The target was a helix-turn-helix protein from Roseibium suaedae, possibly represented here by a single domain.

Target sequence: MAKVHPNPKPNKPRHFIREWRKHRGMTMEQLAEAAGVTQGSISQLERGQINYTQPTLEAIAKALFCSPADLIMHTPDHAAADDWMARFFRERSLDELKRIEQMLRAAFPEETALKTNHK

Starting minibinder sequence: GVEEDEAIVEELERIAELVFQIHARAPNPSEQQRRILRFAFEQAVVALLRHLARVERMEREDGEHRERYRGMRRRLKALRERMMDFWEEHMAQ

Co-folded model of the target and the binder:
């Protein structure tokens, strides 16, 4: 459990970019590349040394597969109760990925079928 | 080893392709089907990003297989870009 801060400081970043980046397993370099910004900018944003612009926030959210609102309003932990299945399957073994493939095929048998009629 | 790492890349590509095919072929899925599709996409995203980090590290560390890891890195980055676009267009909001 993350330690609760006694009070927010005026210059503390008002976003959870670092928490979402770590949740996605991305390095700062990966996030910077995906968002089209420099690694230094990501580092400065995460430390509260600079403010984000709206375009930069949107690019970061896209790279993190979340919304700009997610980055501002809450940590990924706030959504964890709705993602219990995701926590169960966080390991990235080949077997787990094949189970995900099987789940898709089972849920969408017609849409994932190989050609069923050969002519 | 390097072969398992390549198999993971192939499986990630296969899962993403299935998601794209399902979206194109099932424009009105049930609520349960939508939850499954989103879950599978999100799991593939997490797996892709973590595997990309591993592949980048192995490209630096495994001189014997550097070219194979470089190839994997390029494939994973291309897949990430396609998945980012898909998310923005079809799953965000």
């Amino acid at each position: 459990m993350a330690k609760v801060h006694p009070n927010p400081k005026p210059n503390k970043p008002r976003h959870f970019i670092r928490e979402w980046r770590k949740h996605r397993g991305m390095t700062m370099e990966q996030l910077a590349e995906a968002a089209g910004v420099t690694q230094g900018s990501i580092s400065q944003l995460e430390r509260g040394q600079i403010n984000y612009t709206q375009p930069t926030l949107e690019a970061i959210a896209k790279a993190l597969f979340c919304s700009p609102a997610d980055l501002i309003m809450h940590t990924p932990d706030h959504a964890a109760a709705d993602d219990w299945m995701a926590r169960f399957f966080r390991e990235r073994s080949l077997d787990e990925l094949k189970r995900i493939e099987q789940m898709l095929r089972a849920a969408f048998p017609e849409e994932t079928a190989l050609k069923t009629n050969h002519k | 080893g390097v072969e398992e790492d390549e198999a993971i890349v192939e499986e990630l590509e296969r899962i993403a392709e299935l998601v794209f095919q399902i979206h194109a072929r099932a424009p009105n899925p049930s609520e349960q089907q939508r939850r499954i599709l989103r879950f599978a996409f999100e799991q593939a995203v997490v797996a892709l990003l973590r595997h990309l980090a591993r592949v980048e590290r192995m490209e630096r560390e495994d001189g014997e297989h550097r070219e194979r890891y470089r190839g994997m890195r390029r494939r994973l980055k291309a897949l990430r870009e396609r998945m980012m676009d898909f998310w923005e267009e079809h799953m965000a909001q």

All structures and effects on binding described here were predicted from computational models of the interface, and none was measured.

## Design 1: Arg50→Leu

The Arg50→Leu variant was predicted to associate with the target about as readily as the incumbent, at this stage the starting design. Arg50, in the binder's second helix, had only grazed the target's Gly25, whereas leucine packed against its Gln30. Elsewhere, the binder's Val46 reached target Arg24, but its Lys77 lost a salt bridge to target Glu33 and its Met84 lost some packing. Gains and losses may have cancelled, and the mutation was not kept.

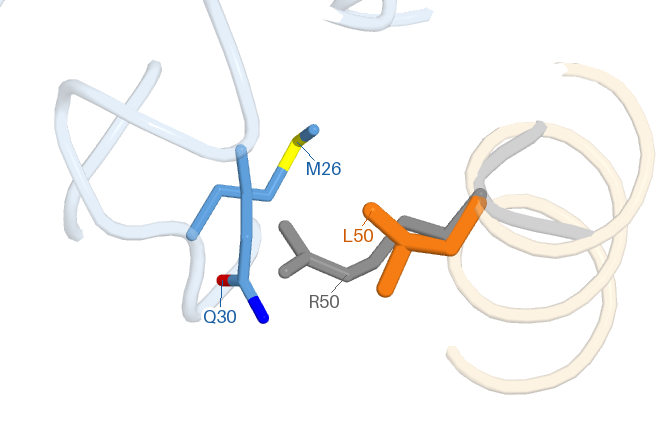
Arg50→Leu near target Met26 and Gln30, with the old binder superimposed on the new pose, the old side chain in gray, the new one in orange and target residues in blue. The close-ups each come from a single predicted structure, whose polar contacts are dashed; only those that persist from model to model count as bonds in the text.

## Design 2: Ile22→Leu

When modeled, Ile22→Leu appeared to leave binding essentially unaffected. Ile22, in the binder's first helix, had packed against the target's Leu104, Phe108 and Thr112. Leucine retained the hydrophobic partners but not Thr112, while the binder's Val19 came to rest on Leu104. This greasy patch seemed to accept either isomer, and the incumbent stood.

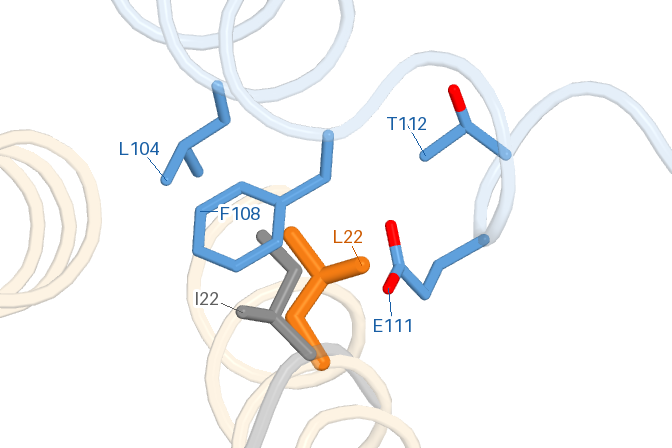
Ile22→Leu with target Leu104, Phe108, Glu111 and Thr112.

## Design 3: Asp85→Asn

The modeled complex suggested that Asp85→Asn, relative to the incumbent, did not appreciably change binding. Asp85, in the binder's third helix, had formed a salt bridge with the target's Lys62, and the neutral amide replaced this with a hydrogen bond. The charge was perhaps dispensable because the binder's Glu88 also paired with that lysine. The mutation was not carried forward.

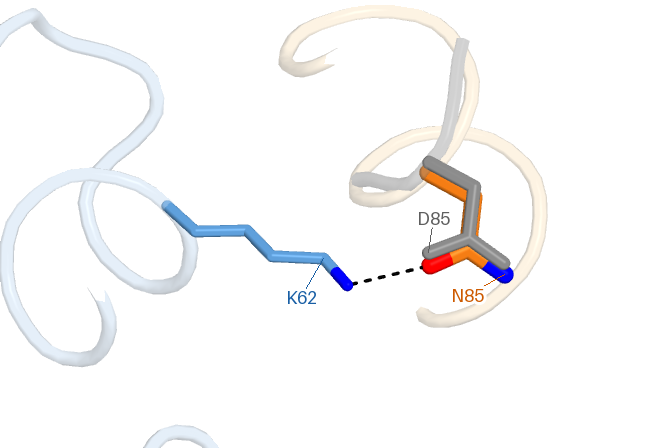
Asp85→Asn beside target Lys62.

## Design 4: Leu18→Met

In silico, Leu18→Met was not expected to alter affinity. From the binder's first helix, methionine packed against the same target residues as leucine had: Glu101, Leu104, Arg105 and Thr112. A flexible nonpolar side chain of similar volume could presumably cover the same surface without adding much to it, and Leu18 was retained.

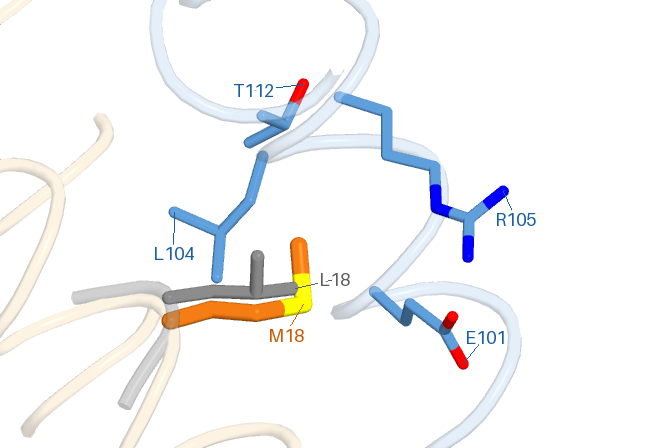
Leu18→Met among target Glu101, Leu104, Arg105 and Thr112.

## Design 5: Ile15→Trp

The Ile15→Trp variant was predicted to associate less readily than the incumbent. Ile15, in the binder's first helix, had lain against the target's Leu97, Ile100 and Glu101. Tryptophan lost Glu101, and the loss spread along the binder helix, with Glu11 leaving target Leu97 and Lys98, and Leu12 also leaving Leu97. The indole was probably too bulky to let the two helices lie close together. The mutation was discarded.

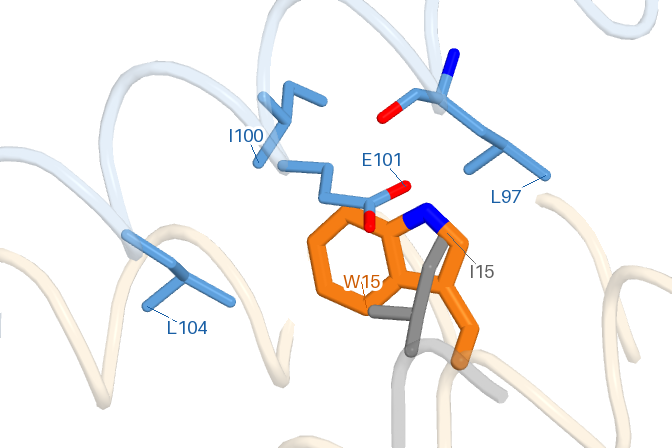
Ile15→Trp facing target Leu97, Ile100, Glu101 and Leu104.

## Design 6: Glu11→Met

Modeling of Glu11→Met indicated that binding was largely unaffected. Glu11, in the binder's first helix, had packed against the target's Leu94, Leu97 and Lys98 while sitting close to the like charge of its Glu101. Methionine removed that pairing, and the binder's Arg14 formed a salt bridge with Glu101, but the contact with Leu94 was lost, as was that between binder Ile15 and Glu101. Better electrostatics may have been offset by poorer packing, and the incumbent remained.

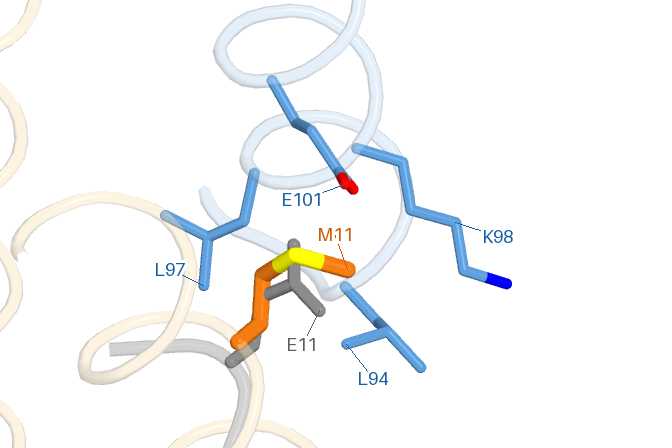
Glu11→Met with target Leu94, Leu97, Lys98 and Glu101.

## Design 7: Leu49→Phe

According to the modeled complex, Leu49→Phe tightened binding to the target. Leu49, in the binder's second helix, had packed against the target's Arg24 and Met26. Phenylalanine kept Met26, extended to Gln30 and Phe65, and hydrogen-bonded to Gln30 through its backbone. Target Arg24 now formed a salt bridge with the binder's Glu42 and packed against its Val46. The larger ring likely filled the space between Met26 and Phe65 more completely, and this design became the incumbent.

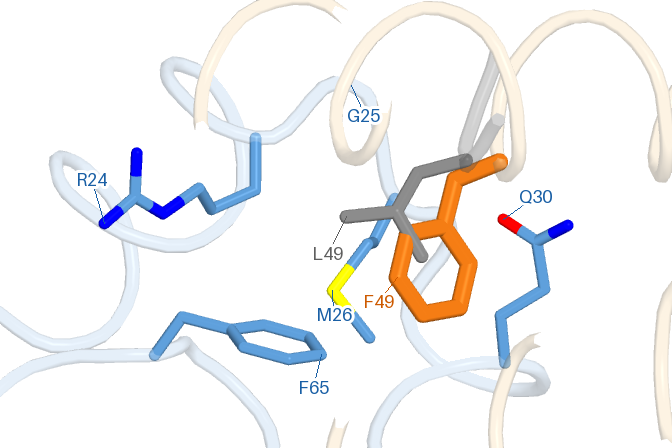
Leu49→Phe among target Arg24, Gly25, Met26, Gln30 and Phe65.

## Design 8: Arg50→Gln

In silico, Arg50→Gln left affinity about where it was in the new Phe49 incumbent. In that complex, the binder's Arg50 had made only glancing contact with the target's Gly25, Arg90 and Arg92, and glutamine similarly brushed its Glu91 and Arg92. A new hydrogen bond from the binder's His51 to the backbone of target Arg92 brought no evident benefit. As with leucine, the positive charge seemed unnecessary, but the mutation was not adopted.

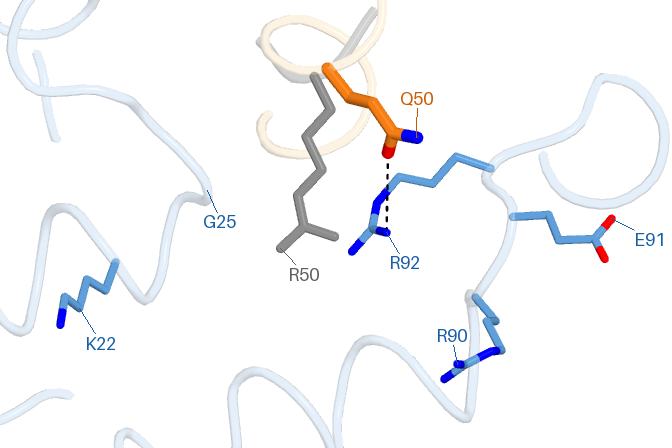
Arg50→Gln near target Lys22, Gly25, Arg90, Glu91 and Arg92.

## Design 9: Leu18→Pro

The Leu18→Pro variant was predicted to associate far less readily than the incumbent. Where leucine had packed against the target's Glu101, Leu104, Arg105 and Thr112, proline scarcely reached Leu104 and Thr112. Proline also lacks the amide hydrogen needed for regular bonding within a helix. Since methionine had been tolerated, this binder position appeared to need both reach and compatibility with a helix. Leu18 was kept.

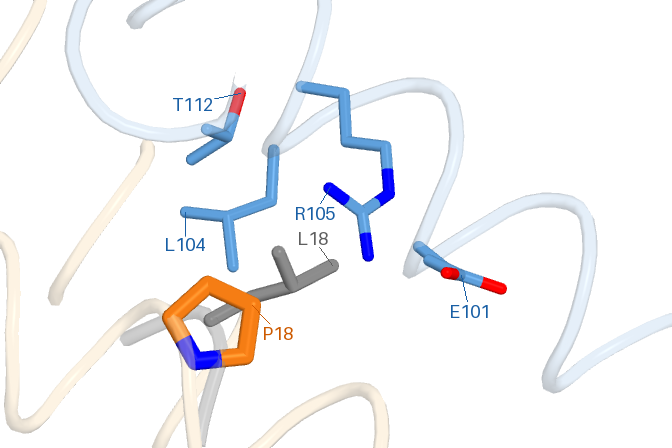
Leu18→Pro opposite target Glu101, Leu104, Arg105 and Thr112.

## Design 10: Pro29→Val

As modeled, Pro29→Val appeared to have little effect on binding. Pro29 lay in the loop between the binder's first two helices and packed against the target's Phe108. Valine did the same, although the binder's Ala26 slipped off that ring. A small nonpolar side chain seemed sufficient here, even without the rigidity of proline, and the incumbent was unchanged.

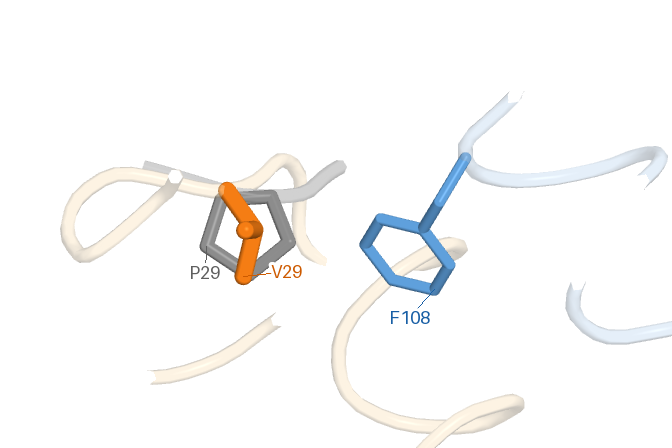
Pro29→Val beside target Phe108.

## Design 11: Met83→Val

The modeled complex suggested that Met83→Val loosened binding relative to the incumbent. Both side chains packed against the target's Phe65 from the binder's third helix, so the contacts alone did not explain the result. Valine is shorter and, being β-branched, less suited to a helix, so it may have covered the ring less fully or supported the helix less well. The mutation was set aside.

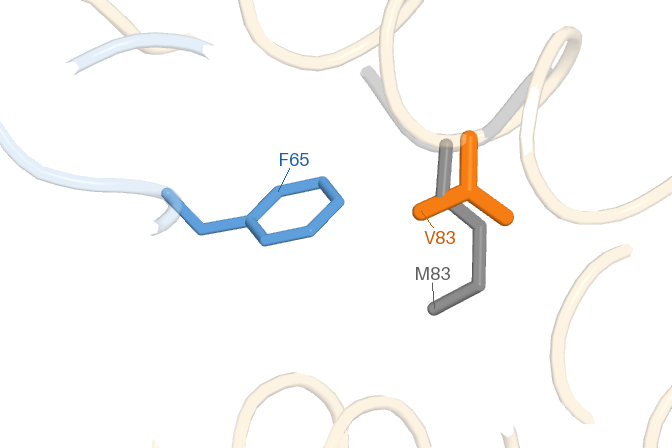
Met83→Val beside target Phe65.

## Design 12: Arg50→Asn

In silico, Arg50→Asn was expected to lower affinity. Like the arginine it replaced, asparagine only skimmed the target's Gly25 and Arg92, and the loss of a faint contact with target Arg90 offered little explanation. Loss of charge was also an unlikely cause, as leucine and glutamine had been tolerated. One possibility was that asparagine, a poorer helix former than any of the three, unsettled the binder's second helix. Arg50 was retained.

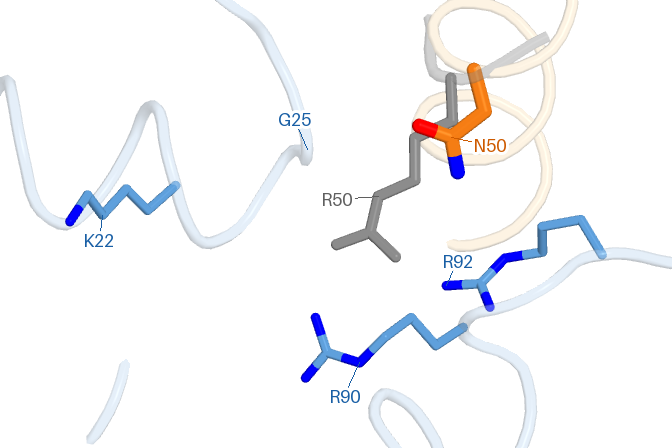
Arg50→Asn near target Lys22, Gly25, Arg90 and Arg92.

## Design 13: Ala53→Arg

The Ala53→Arg variant was predicted to associate more readily than the incumbent. Ala53, one turn beyond Phe49 in the binder's second helix, had hardly reached the target's Gln30. Arginine packed along Gln30 and hydrogen-bonded both to that residue and to the backbone of target Gly25. Its length and hydrogen-bond donors probably let it engage polar groups that were inaccessible to alanine. This design, carrying Leu49→Phe/Ala53→Arg, became the incumbent.

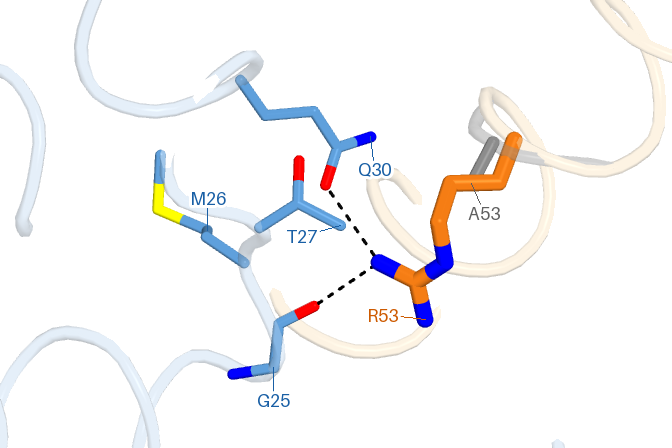
Ala53→Arg with target Gly25, Met26, Thr27 and Gln30.

## Design 14: Met84→Ile

Once modeled, Met84→Ile appeared to impair binding. From the binder's third helix, Met84 had packed against the target's Ala34, Lys62, Ala63 and Phe65. Isoleucine kept Lys62 and Phe65 but neither alanine, and the neighboring binder residue Asp85 lost its salt bridge to Lys62. A shorter, branched side chain seemed to fit this recess less well than flexible methionine, and the mutation was dropped.

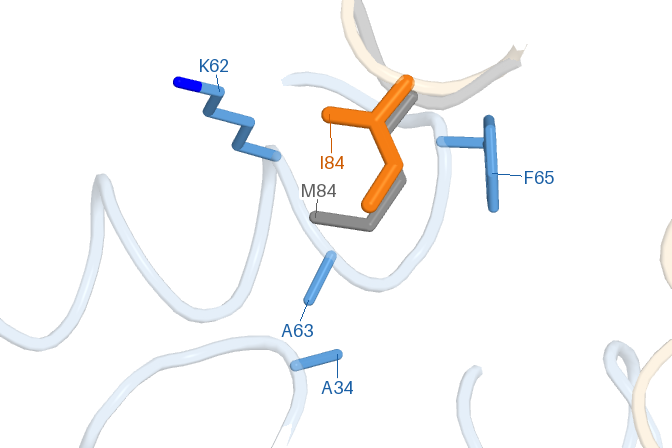
Met84→Ile among target Ala34, Lys62, Ala63 and Phe65.

## Design 15: Leu52→Arg

The modeled complex indicated that Leu52→Arg greatly loosened binding. Neither side chain made more than marginal contact with the target's Gln30, and the changes lay elsewhere along the binder's second helix. Phe49 lost its packing and backbone hydrogen bond to target Gln30, and Glu42 lost its salt bridge to target Arg24, while Ala47 and Arg50 met the target's Phe89. A long, charged side chain may have displaced a helix that leucine had helped to seat. The incumbent was kept.

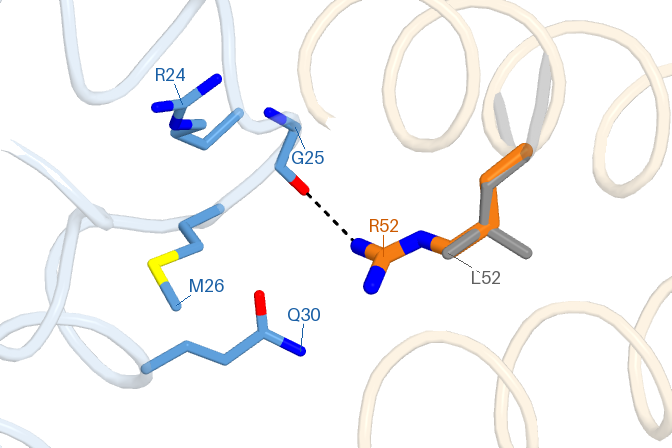
Leu52→Arg near target Arg24, Gly25, Met26 and Gln30, with the old binder superimposed on the new pose.

## Design 16: Met84→His

In silico, Met84→His was expected to lower affinity sharply. Histidine packed against the target's Lys62 and Phe65 and hydrogen-bonded to the Lys62 backbone, but, like isoleucine, it missed target Ala34 and Ala63. The binder's Arg80 also lost contact with Ala34. Both substitutions thus pointed to the value of methionine's reach, and a rigid, polar ring was plausibly the poorer match for this largely nonpolar site. Met84 remained.

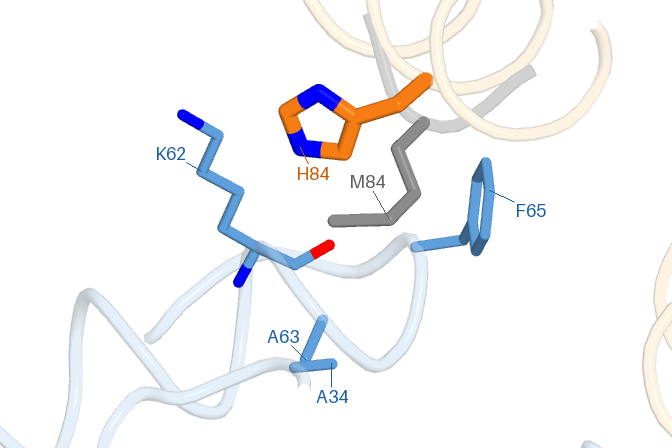
Met84→His among target Ala34, Lys62, Ala63 and Phe65.

## Design 17: Arg80→His

The Arg80→His variant was predicted to associate far less readily than the incumbent. Arg80, in the binder's third helix, had formed a salt bridge with the target's Glu33 and packed against its Ala34. Histidine, shorter and mostly uncharged, did neither and lay against target Phe65 instead. The binder's Phe49 and Arg53 also lost their hydrogen bonds to target Gln30, and Phe49 its packing there, suggesting that Arg80 had helped to position the adjoining interface. The mutation was not kept.

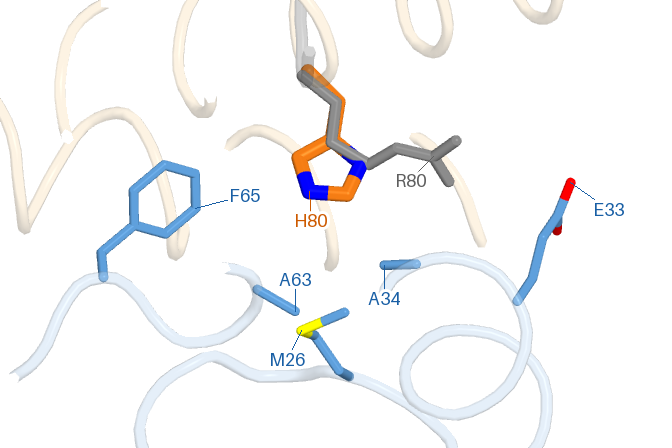
Arg80→His with target Met26, Glu33, Ala34, Ala63 and Phe65.

## The resulting design and the preferences of the target

The best design overall was Leu49→Phe/Ala53→Arg, which was predicted to bind far better than the starting design, with a confidently modeled interface.

Final minibinder sequence: GVEEDEAIVEELERIAELVFQIHARAPNPSEQQRRILRFAFEQAVVALFRHLRRVERMEREDGEHRERYRGMRRRLKALRERMMDFWEEHMAQ

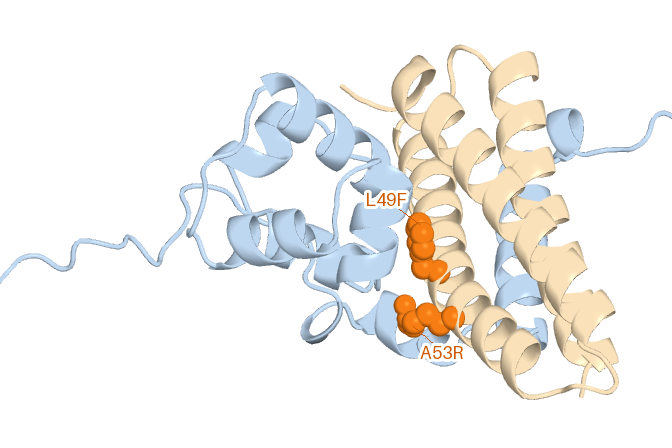
The whole final complex, with the target in pale blue, the binder in pale orange and the mutated side chains, Phe49 and Arg53, as orange spheres.

Along the target surface running from Leu94 to Phe108, the predictions favored medium-sized nonpolar side chains on the binder: isoleucine at position 15, leucine or methionine at 18, and isoleucine or leucine at 22, with proline or valine at loop position 29. Conservative changes there brought no gain, while tryptophan at 15 and especially proline at 18 were disfavored.

Both predicted gains arose around the target's Met26, Gln30 and Phe65, where the models favored an aromatic ring at binder position 49 and a long hydrogen-bond donor at 53. Nearby, they preferred Arg80 opposite target Glu33, and flexible methionines at 83 and 84 against target Phe65, with Met84 also reaching the target's Ala34 and Ala63. Charge appeared dispensable at binder positions 11, 50 and 85. The predictions argued against β-branched residues at 83 and 84, histidine at 80 and 84, asparagine at 50, and arginine in place of Leu52, a residue that seemed to matter despite making almost no contact with the target.